Student: How does a binder grip a site where a greasy, proline-rich loop lies beside strands loaded with charged side chains? The target is small ribosomal subunit protein uS10c, and the binder is a nanobody.

Target sequence: MTVTQQPKIRIKLKAYNSSLLNTSCKKIVDTAERTNAIAVGPIPLPTKRRIYCVLRSPHVDKDSREHFEIRSHRRIIDIHQPSSQTIDALMKLNLPSGVDIEVKL

Starting binder sequence: QLQLVESGGGLVQAGGSMRLSCAASGSADDYSDGWHRQAPGKQRELVAAIADDVTNYDDSVKGRFTISRDNTKNTVYLQMNSLKVEDTAVYYCARLESTDDDGNIYWGQGTQVTVSS

Backbone model:
Amino acid sequence: MTVTQQPKIRIKLKAYNSSLLNTSCKKIVDTAERTNAIAVGPIPLPTKRRIYCVLRSPHVDKDSREHFEIRSHRRIIDIHQPSSQTIDALMKLNLPSGVDIEVKL
Amino acid sequence: QLQLVESGGGLVQAGGSMRLSCAASGSADDYSDGWHRQAPGKQRELVAAIADDVTNYDDSVKGRFTISRDNTKNTVYLQMNSLKVEDTAVYYCARLESTDDDGNIYWGQGTQVTVSS
């Protein structure tokens, strides 16, 4: 019977505010290190960027157009060999409401 | 299959500089590249990463190391200045397959960097 190493946990973070994202990533890495897990990251992912131009409606006098740029800043953190203490600590973290977290096992 | 080939490692005196290169085969689109290192008896740790124009550095190397990328050559560089003995490690190039889903991290074979005092 082969004992399988504890799998990694991948934490995906995204936010529209890069400062909040950076702070949240630091909290996660610190937590993993405090609980003797190995954190790989935060690794930035390419920013998702969408530009919307409103080109219809009559545009009378000037070359004005409105475009919306939506940037979703994304990071991942892989945590290797997490303990039960690591998982408990991560679940109790207080992160800003502007940061979306998805945990993959 | 994606392959990553590191080069540029070697022996350098403390306070010196060195540049590592990582040539990648395959697609140049929508990825995240990085450098990791593993000192003897320690776990592999992130040193620097780059995606588009966004960079991230470990606190221990901020201000000393610079990651950059040349998309025309599909090559990632790590410029290391003011090297310290504790920077001694095997440095691995890594590329994260960038998707909306769980991408894999691909690793190079590693290049030894040794900093003597």
């Amino acid at each position: 019977m082969t004992v399988t190493q504890q799998p990694k946990i991948r934490i995906k973070l995204k936010a529209y505010n890069s400062s909040l994202l950076n702070t949240s990533c630091k909290k996660i890495v610190d937590t993993a290190e405090r609980t003797n897990a190995i954190a790989v990251g935060p690794i930035p992912l390419p920013t998702k960027r969408r530009i919307y131009c409103v080109l219809r409606s009559p545009h009378v006098d000037k070359d004005s157009r409105e475009h919306f740029e939506i940037r979703s800043h994304r990071r991942i953190i892989d945590i290797h060999q997490p303990s039960s203490q690591t998982i408990d600590a991560l679940m109790k973290l207080n992160l800003p409401s502007g940061v979306d977290i998805e945990v993959k096992l | 299959q994606l392959q990553l080939v590191e080069s540029g490692g070697g022996l350098v005196q403390a306070g010196g500089s060195m540049r590592l290169s990582c040539a990648a085969s395959g697609s140049a689109d929508d990825y995240s590249d990085g450098w990791h290192r593993q000192a003897p008896g320690k776990q592999r740790e992130l040193v620097a990463a780059i995606a588009d124009d966004v960079t991230n550095y470990d606190d221990s190397v901020k201000g000393r190391f610079t990651i950059s990328r040349d998309n025309t050559k599909n090559t990632v560089y790590l410029q290391m200045n003011s090297l310290k003995v504790e920077d001694t490690a095997v440095y691995y190039c890594a590329r994260l397959e960038s998707t909306d889903d769980d991408g894999n991290i691909y690793w190079g074979q590693g290049t030894q960097v040794t900093v003597s005092s």

Tutor: It has to cover nonpolar surface while leaving charges and backbone groups either paired or wet. Every structure and binding change here is computed, with nothing measured at the bench. Numbering runs sequentially along each chain, not by an antibody scheme.

Student: Is a candidate with A to G at position 51 and L to Q at position 96 predicted to improve on the starting binder?

Tutor: No, it is a predicted step backward. A51 in CDR2 rests against target P44, L45 and P46, and L96 in CDR3 against target L45 and I76. The variant has no reliable placement. Both substitutions reduce nonpolar surface, so either could be responsible.

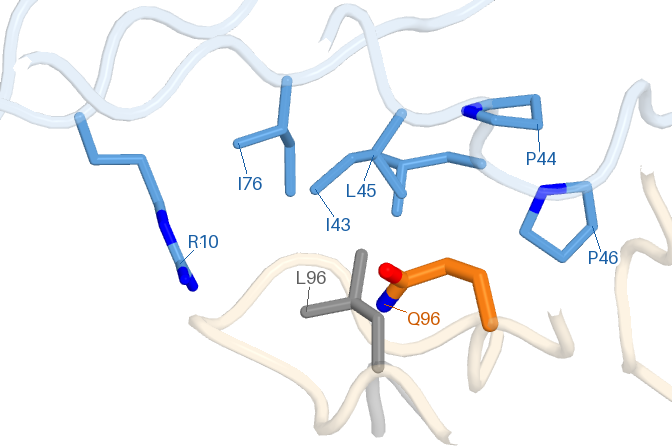
L to Q at position 96 near target I43, L45 and I76, with the old side chain gray, the new one orange and target residues blue. In every panel, a dashed line is a polar contact in that particular model; only those that persist from model to model count as bonds in the text.

Student: Is Y to F at position 31 with S to R at position 32 an upgrade?

Tutor: No, a predicted downgrade. In CDR1, Y31 grazes target P46, while S32 hydrogen-bonds to the backbone of target P44. No convincing complex emerges afterward. Arginine may be too long to replace serine there, though its effect isn't isolated.

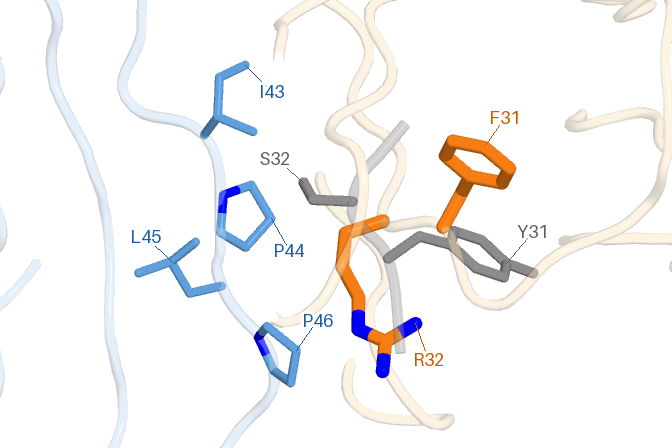
Y to F at position 31 and S to R at position 32, with target I43 through P46.

Student: Imagine A to I at position 51 with D to W at position 100. How would affinity compare?

Tutor: Lower affinity is expected, and the binding geometry becomes uncertain. Branched isoleucine may crowd the target loop where A51 fits. D100 in CDR3 has no stable partner, but a bulky tryptophan could also disturb things.

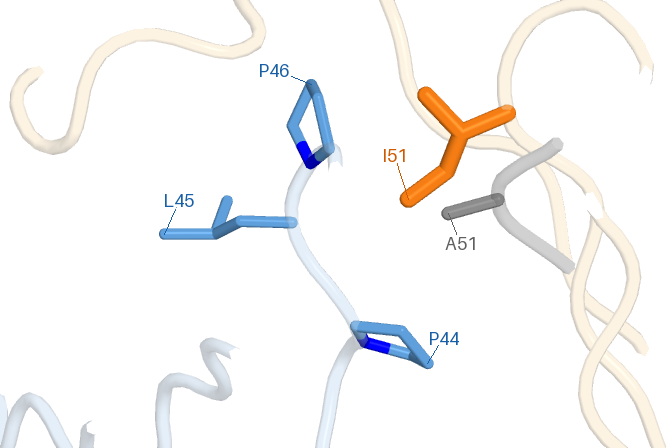
A to I at position 51, with target P44, L45 and P46.

Student: Does a candidate with A to S at position 49 and A to R at position 51 bind more tightly?

Tutor: No, predicted binding is weaker. Both CDR2 alanines lie against target P44, and the variant cannot be placed with confidence. A hydroxyl and a long, charged side chain plausibly make poor partners for a proline ring.

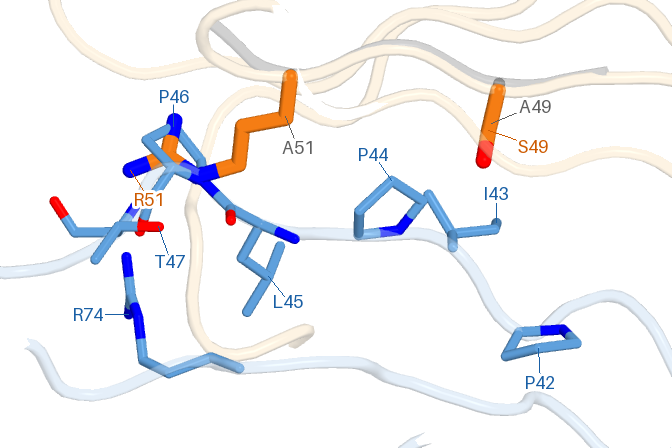
A to S at position 49 and A to R at position 51, overlaid on the earlier design's pose near target P42 through T47.

Student: Would D to I at position 30 with S to V at position 32 be an improvement?

Tutor: No, it is modelled as a step backward, with no dependable arrangement. D30 in CDR1 only brushes target P46. Valine lacks the hydroxyl that S32 offers the target backbone, a possible cause, though losing the aspartate may matter too.

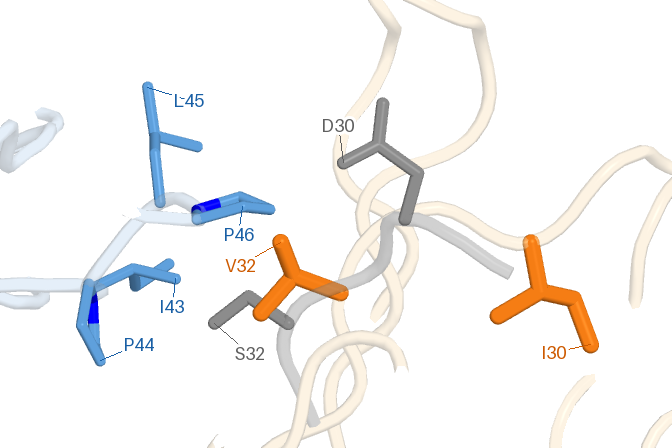
D to I at position 30 and S to V at position 32, with target I43 through P46.

Student: Is A to I at position 49 with D to I at position 52 an upgrade?

Tutor: No, a computed downgrade, so the start remains the best design so far. Binder A49 and D52 lean on target P44 and P46 respectively, and the variant finds no clear fit. Added hydrophobicity probably cannot help if the shape doesn't suit the loop.

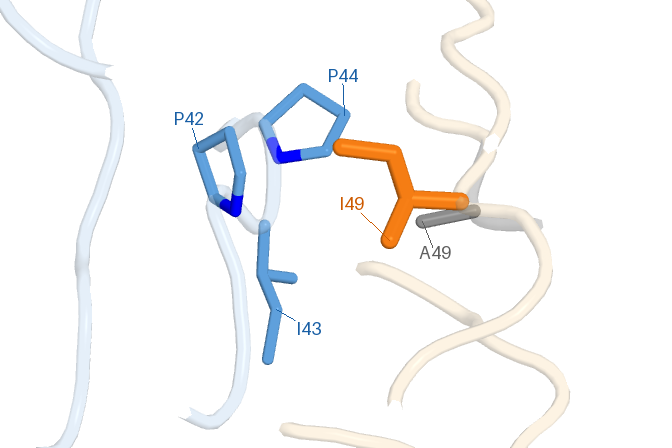
A to I at position 49, overlaid on the earlier design's pose near target P42, I43 and P44.

Student: Suppose we take L to I at position 96 and D to S at position 100. What happens to affinity?

Tutor: Predicted affinity is higher, and both substitutions carry forward. Binder L96 meets target L45 and I76, whereas I96 settles against target I43. Position 100 has no lasting contact either way. The gain could reflect repacking or an indirect effect of removing a charge from CDR3.

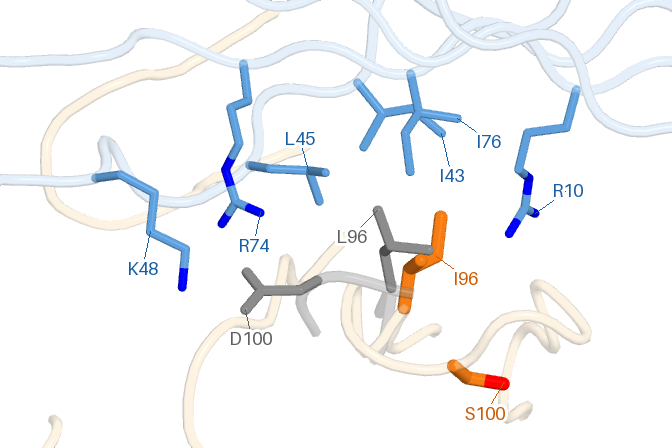
L to I at position 96 and D to S at position 100, with target I43, L45, R74 and I76.

Student: Does G to T at position 103 tighten binding over this new best design so far?

Tutor: No, predicted binding is essentially unchanged, so glycine stays. Either residue at this CDR3 position hydrogen-bonds through its backbone to target R10. Threonine adds a hydrogen bond to target K12, but binder S98 loses its contact with target L45, perhaps cancelling the benefit.

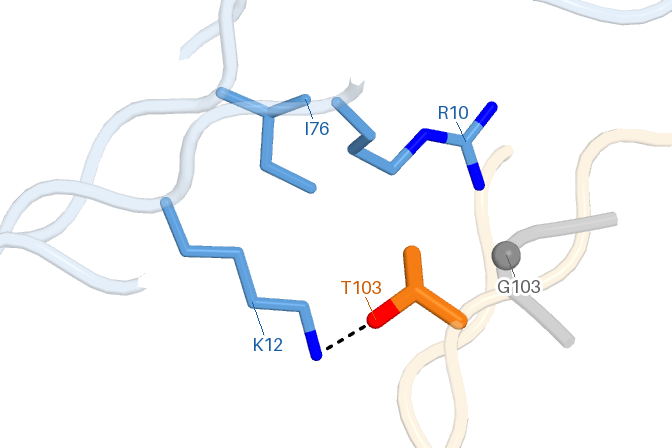
G to T at position 103, with target R10, K12 and I76.

Student: Is S to A at position 32 predicted to be an improvement?

Tutor: No, a step backward. The hydrogen bond to the backbone of target P44 disappears, and alanine merely skims target I43, P44 and L45. Only a hydroxyl is removed, which suggests that this position needs hydrogen bonding and that smallness alone is insufficient.

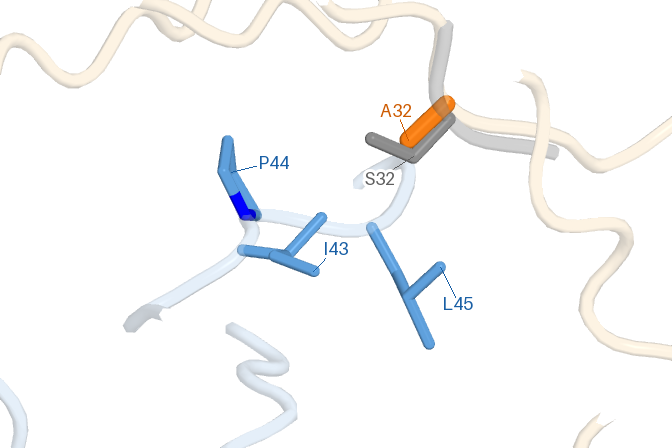
S to A at position 32, with target I43, P44 and L45.

Student: Is A to E at position 49 an upgrade?

Tutor: No, a large predicted downgrade. Alanine's methyl group sits against target P44, and with glutamate no trustworthy complex forms. The likely cost is both crowding and stripping water from a charge that proline cannot pair with.

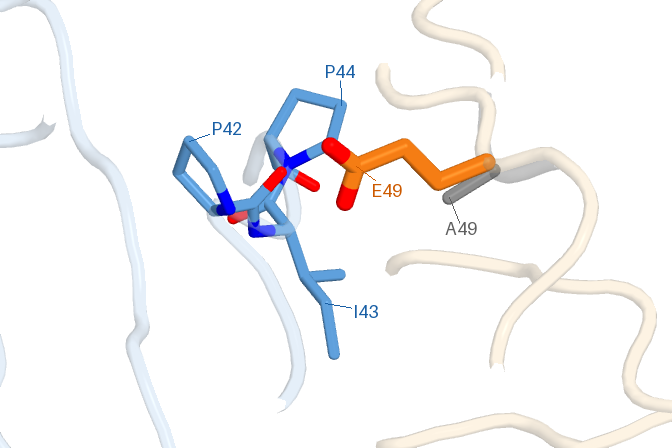
A to E at position 49, overlaid on the earlier design's pose near target P42, I43 and P44.

Student: Imagine only I to V at position 105. How would affinity compare?

Tutor: Comparable affinity is expected, and isoleucine stays. In CDR3, I105 lightly touches target R10 and D78, and valine grazes only the arginine. Trimming such a loosely engaged side chain apparently costs little.

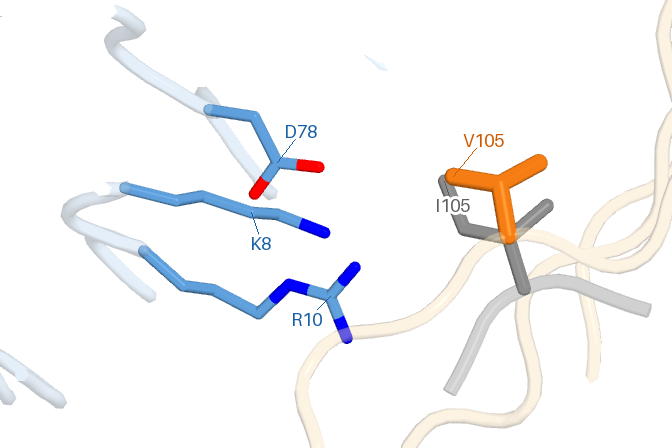
I to V at position 105, with target K8, R10 and D78.

Student: Does Y to Q at position 31 give tighter binding?

Tutor: No, modelled binding is weaker. Both residues just brush target P46, but the binder shifts. Its D30 loses a salt bridge to target R74, its N56 a hydrogen bond to the target P42 backbone, and its S98 contact with target L45. New contacts, from binder D101 to target R10 and K12 and from binder I105 to target I43, seem not to compensate. Tyrosine may help hold CDR1 in shape.

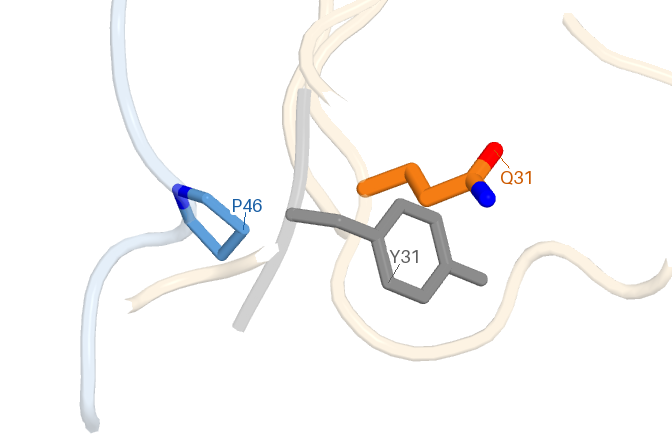
Y to Q at position 31, with target P46.

Student: Would I to W at position 105 improve on the best design so far?

Tutor: Yes, it is a predicted improvement and is kept. Where isoleucine makes only glancing contact, tryptophan lies against target I43 and hydrogen-bonds to target D78. The backbone of binder D102 also gains a hydrogen bond to target R10. Indole offers a broad nonpolar face and an NH donor, which probably suits this border between greasy and charged surface.

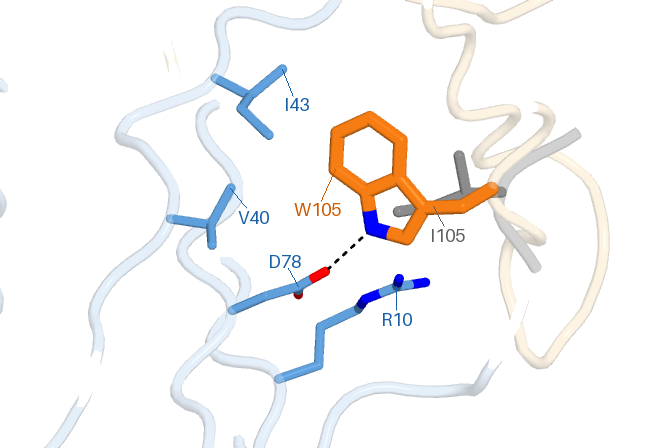
I to W at position 105, with target R10, V40, I43 and D78.

Student: Is I to L at position 96 with G to T at position 103 an upgrade?

Tutor: Yes, a predicted upgrade, and both carry forward. With W105 present, binder I96 contacts target I76, while leucine reaches both I43 and I76 on the target. T103 keeps the backbone hydrogen bond to target R10 and also nestles against it, although binder D102 loses its bond there. Earlier, threonine alone is neutral and isoleucine belongs to a favorable pair, so context may matter, and neither substitution earns sole credit.

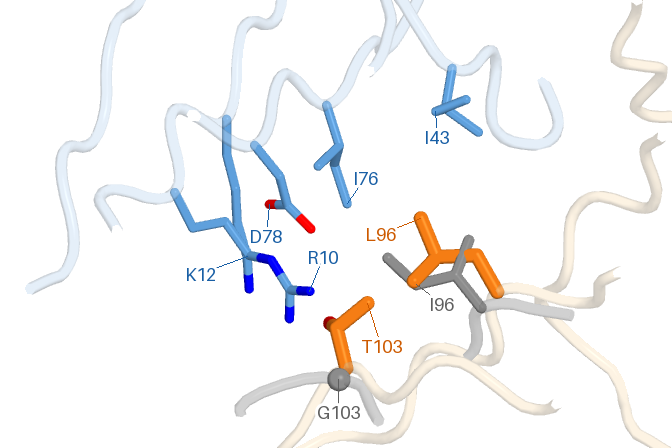
I to L at position 96 and G to T at position 103, with target R10, I43 and I76.

Student: Picture S to D at position 98 with W to A at position 105. Where would affinity stand?

Tutor: Lower, by prediction. Alanine gives up tryptophan's contacts with target I43 and D78, and binder framework residue L46 also leaves target I43. Binder position 98, previously without a steady partner, now touches target L45 and forms salt bridges with target K12 and R74. Binder D30 and D101 gain polar links to target K48 and K104 respectively. Such pairings compete with water and may not repay the lost packing.

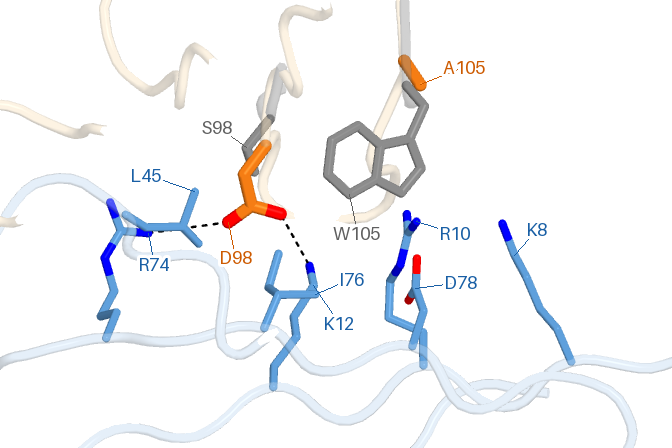
S to D at position 98 and W to A at position 105, with target K12, L45, R74 and D78.

Student: Does a candidate with N to F at position 56 and W to E at position 105 bind more tightly?

Tutor: No, computed binding is about the same, and neither is kept. In CDR2, phenylalanine trades a hydrogen bond to the target P42 backbone for packing against target G41 and P42. Glutamate replaces tryptophan's contacts with salt bridges to target K8 and R10, but sits near the like charge of target D78. Binder L46 moves from target G41 and I43 to V40, and the binder D101 backbone bonds to target K104. Gains and losses may balance.

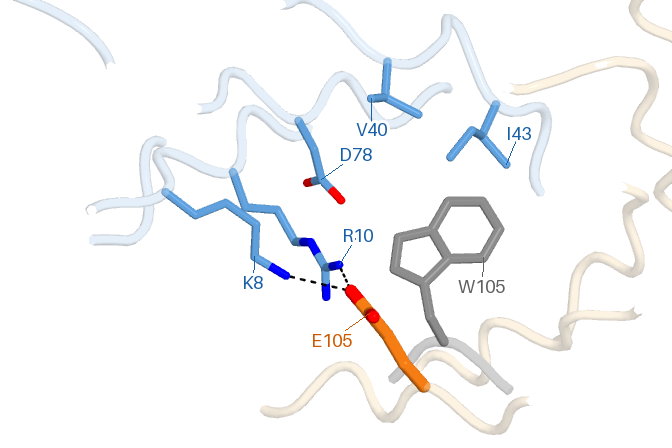
W to E at position 105, with target K8, R10, I43 and D78.

Student: Is D to F at position 29 with Y to W at position 31 an improvement?

Tutor: No, a predicted step backward. In CDR1, position 29 loses its faint contact with target P46, while W31 skims target L45 and P46 as tyrosine does. Binder R44 and W107 gain contacts with target V3 and T4 respectively. These contacts don't explain the decline.

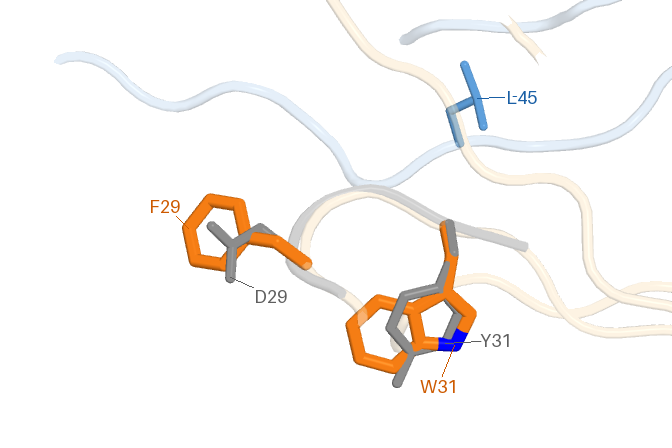
D to F at position 29 and Y to W at position 31, with target L45.

Student: Which design ranks best overall?

Tutor: The one with D to S at position 100, G to T at position 103 and I to W at position 105, with leucine restored at 96. It is predicted to bind far better than the start, with a confidently modelled interface.

Its sequence: QLQLVESGGGLVQAGGSMRLSCAASGSADDYSDGWHRQAPGKQRELVAAIADDVTNYDDSVKGRFTISRDNTKNTVYLQMNSLKVEDTAVYYCARLESTSDDTNWYWGQGTQVTVSS

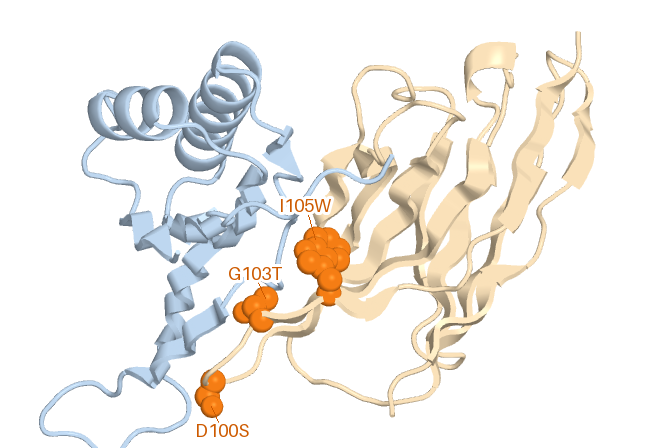
The whole final complex, with the target pale blue, the binder pale orange and side chains that differ from the start as orange spheres.

Student: So what does this target want from a binder?

Tutor: Along the target's proline-rich loop, the predictions favor small nonpolar side chains at binder positions 49 and 51, and a hydroxyl at 32 to bond with the backbone. Binder L46, D52 and V54 add packing there, and N56 another hydrogen bond. Nearby, binder Q43 meets target I38, and binder D30 pairs with target R74.

Toward the strands, they favor the combination of binder L96 against target I43 and I76, binder T103 against target R10, and binder W105 spanning target I43 and D78. Glutamate at 105 does comparably when paired with phenylalanine at 56.

They argue against bulk or charge at binder positions 49 and 51, most clearly glutamate at 49, against replacing binder Y31 just because its contact is light, and against counting on extra salt bridges to make up for lost packing.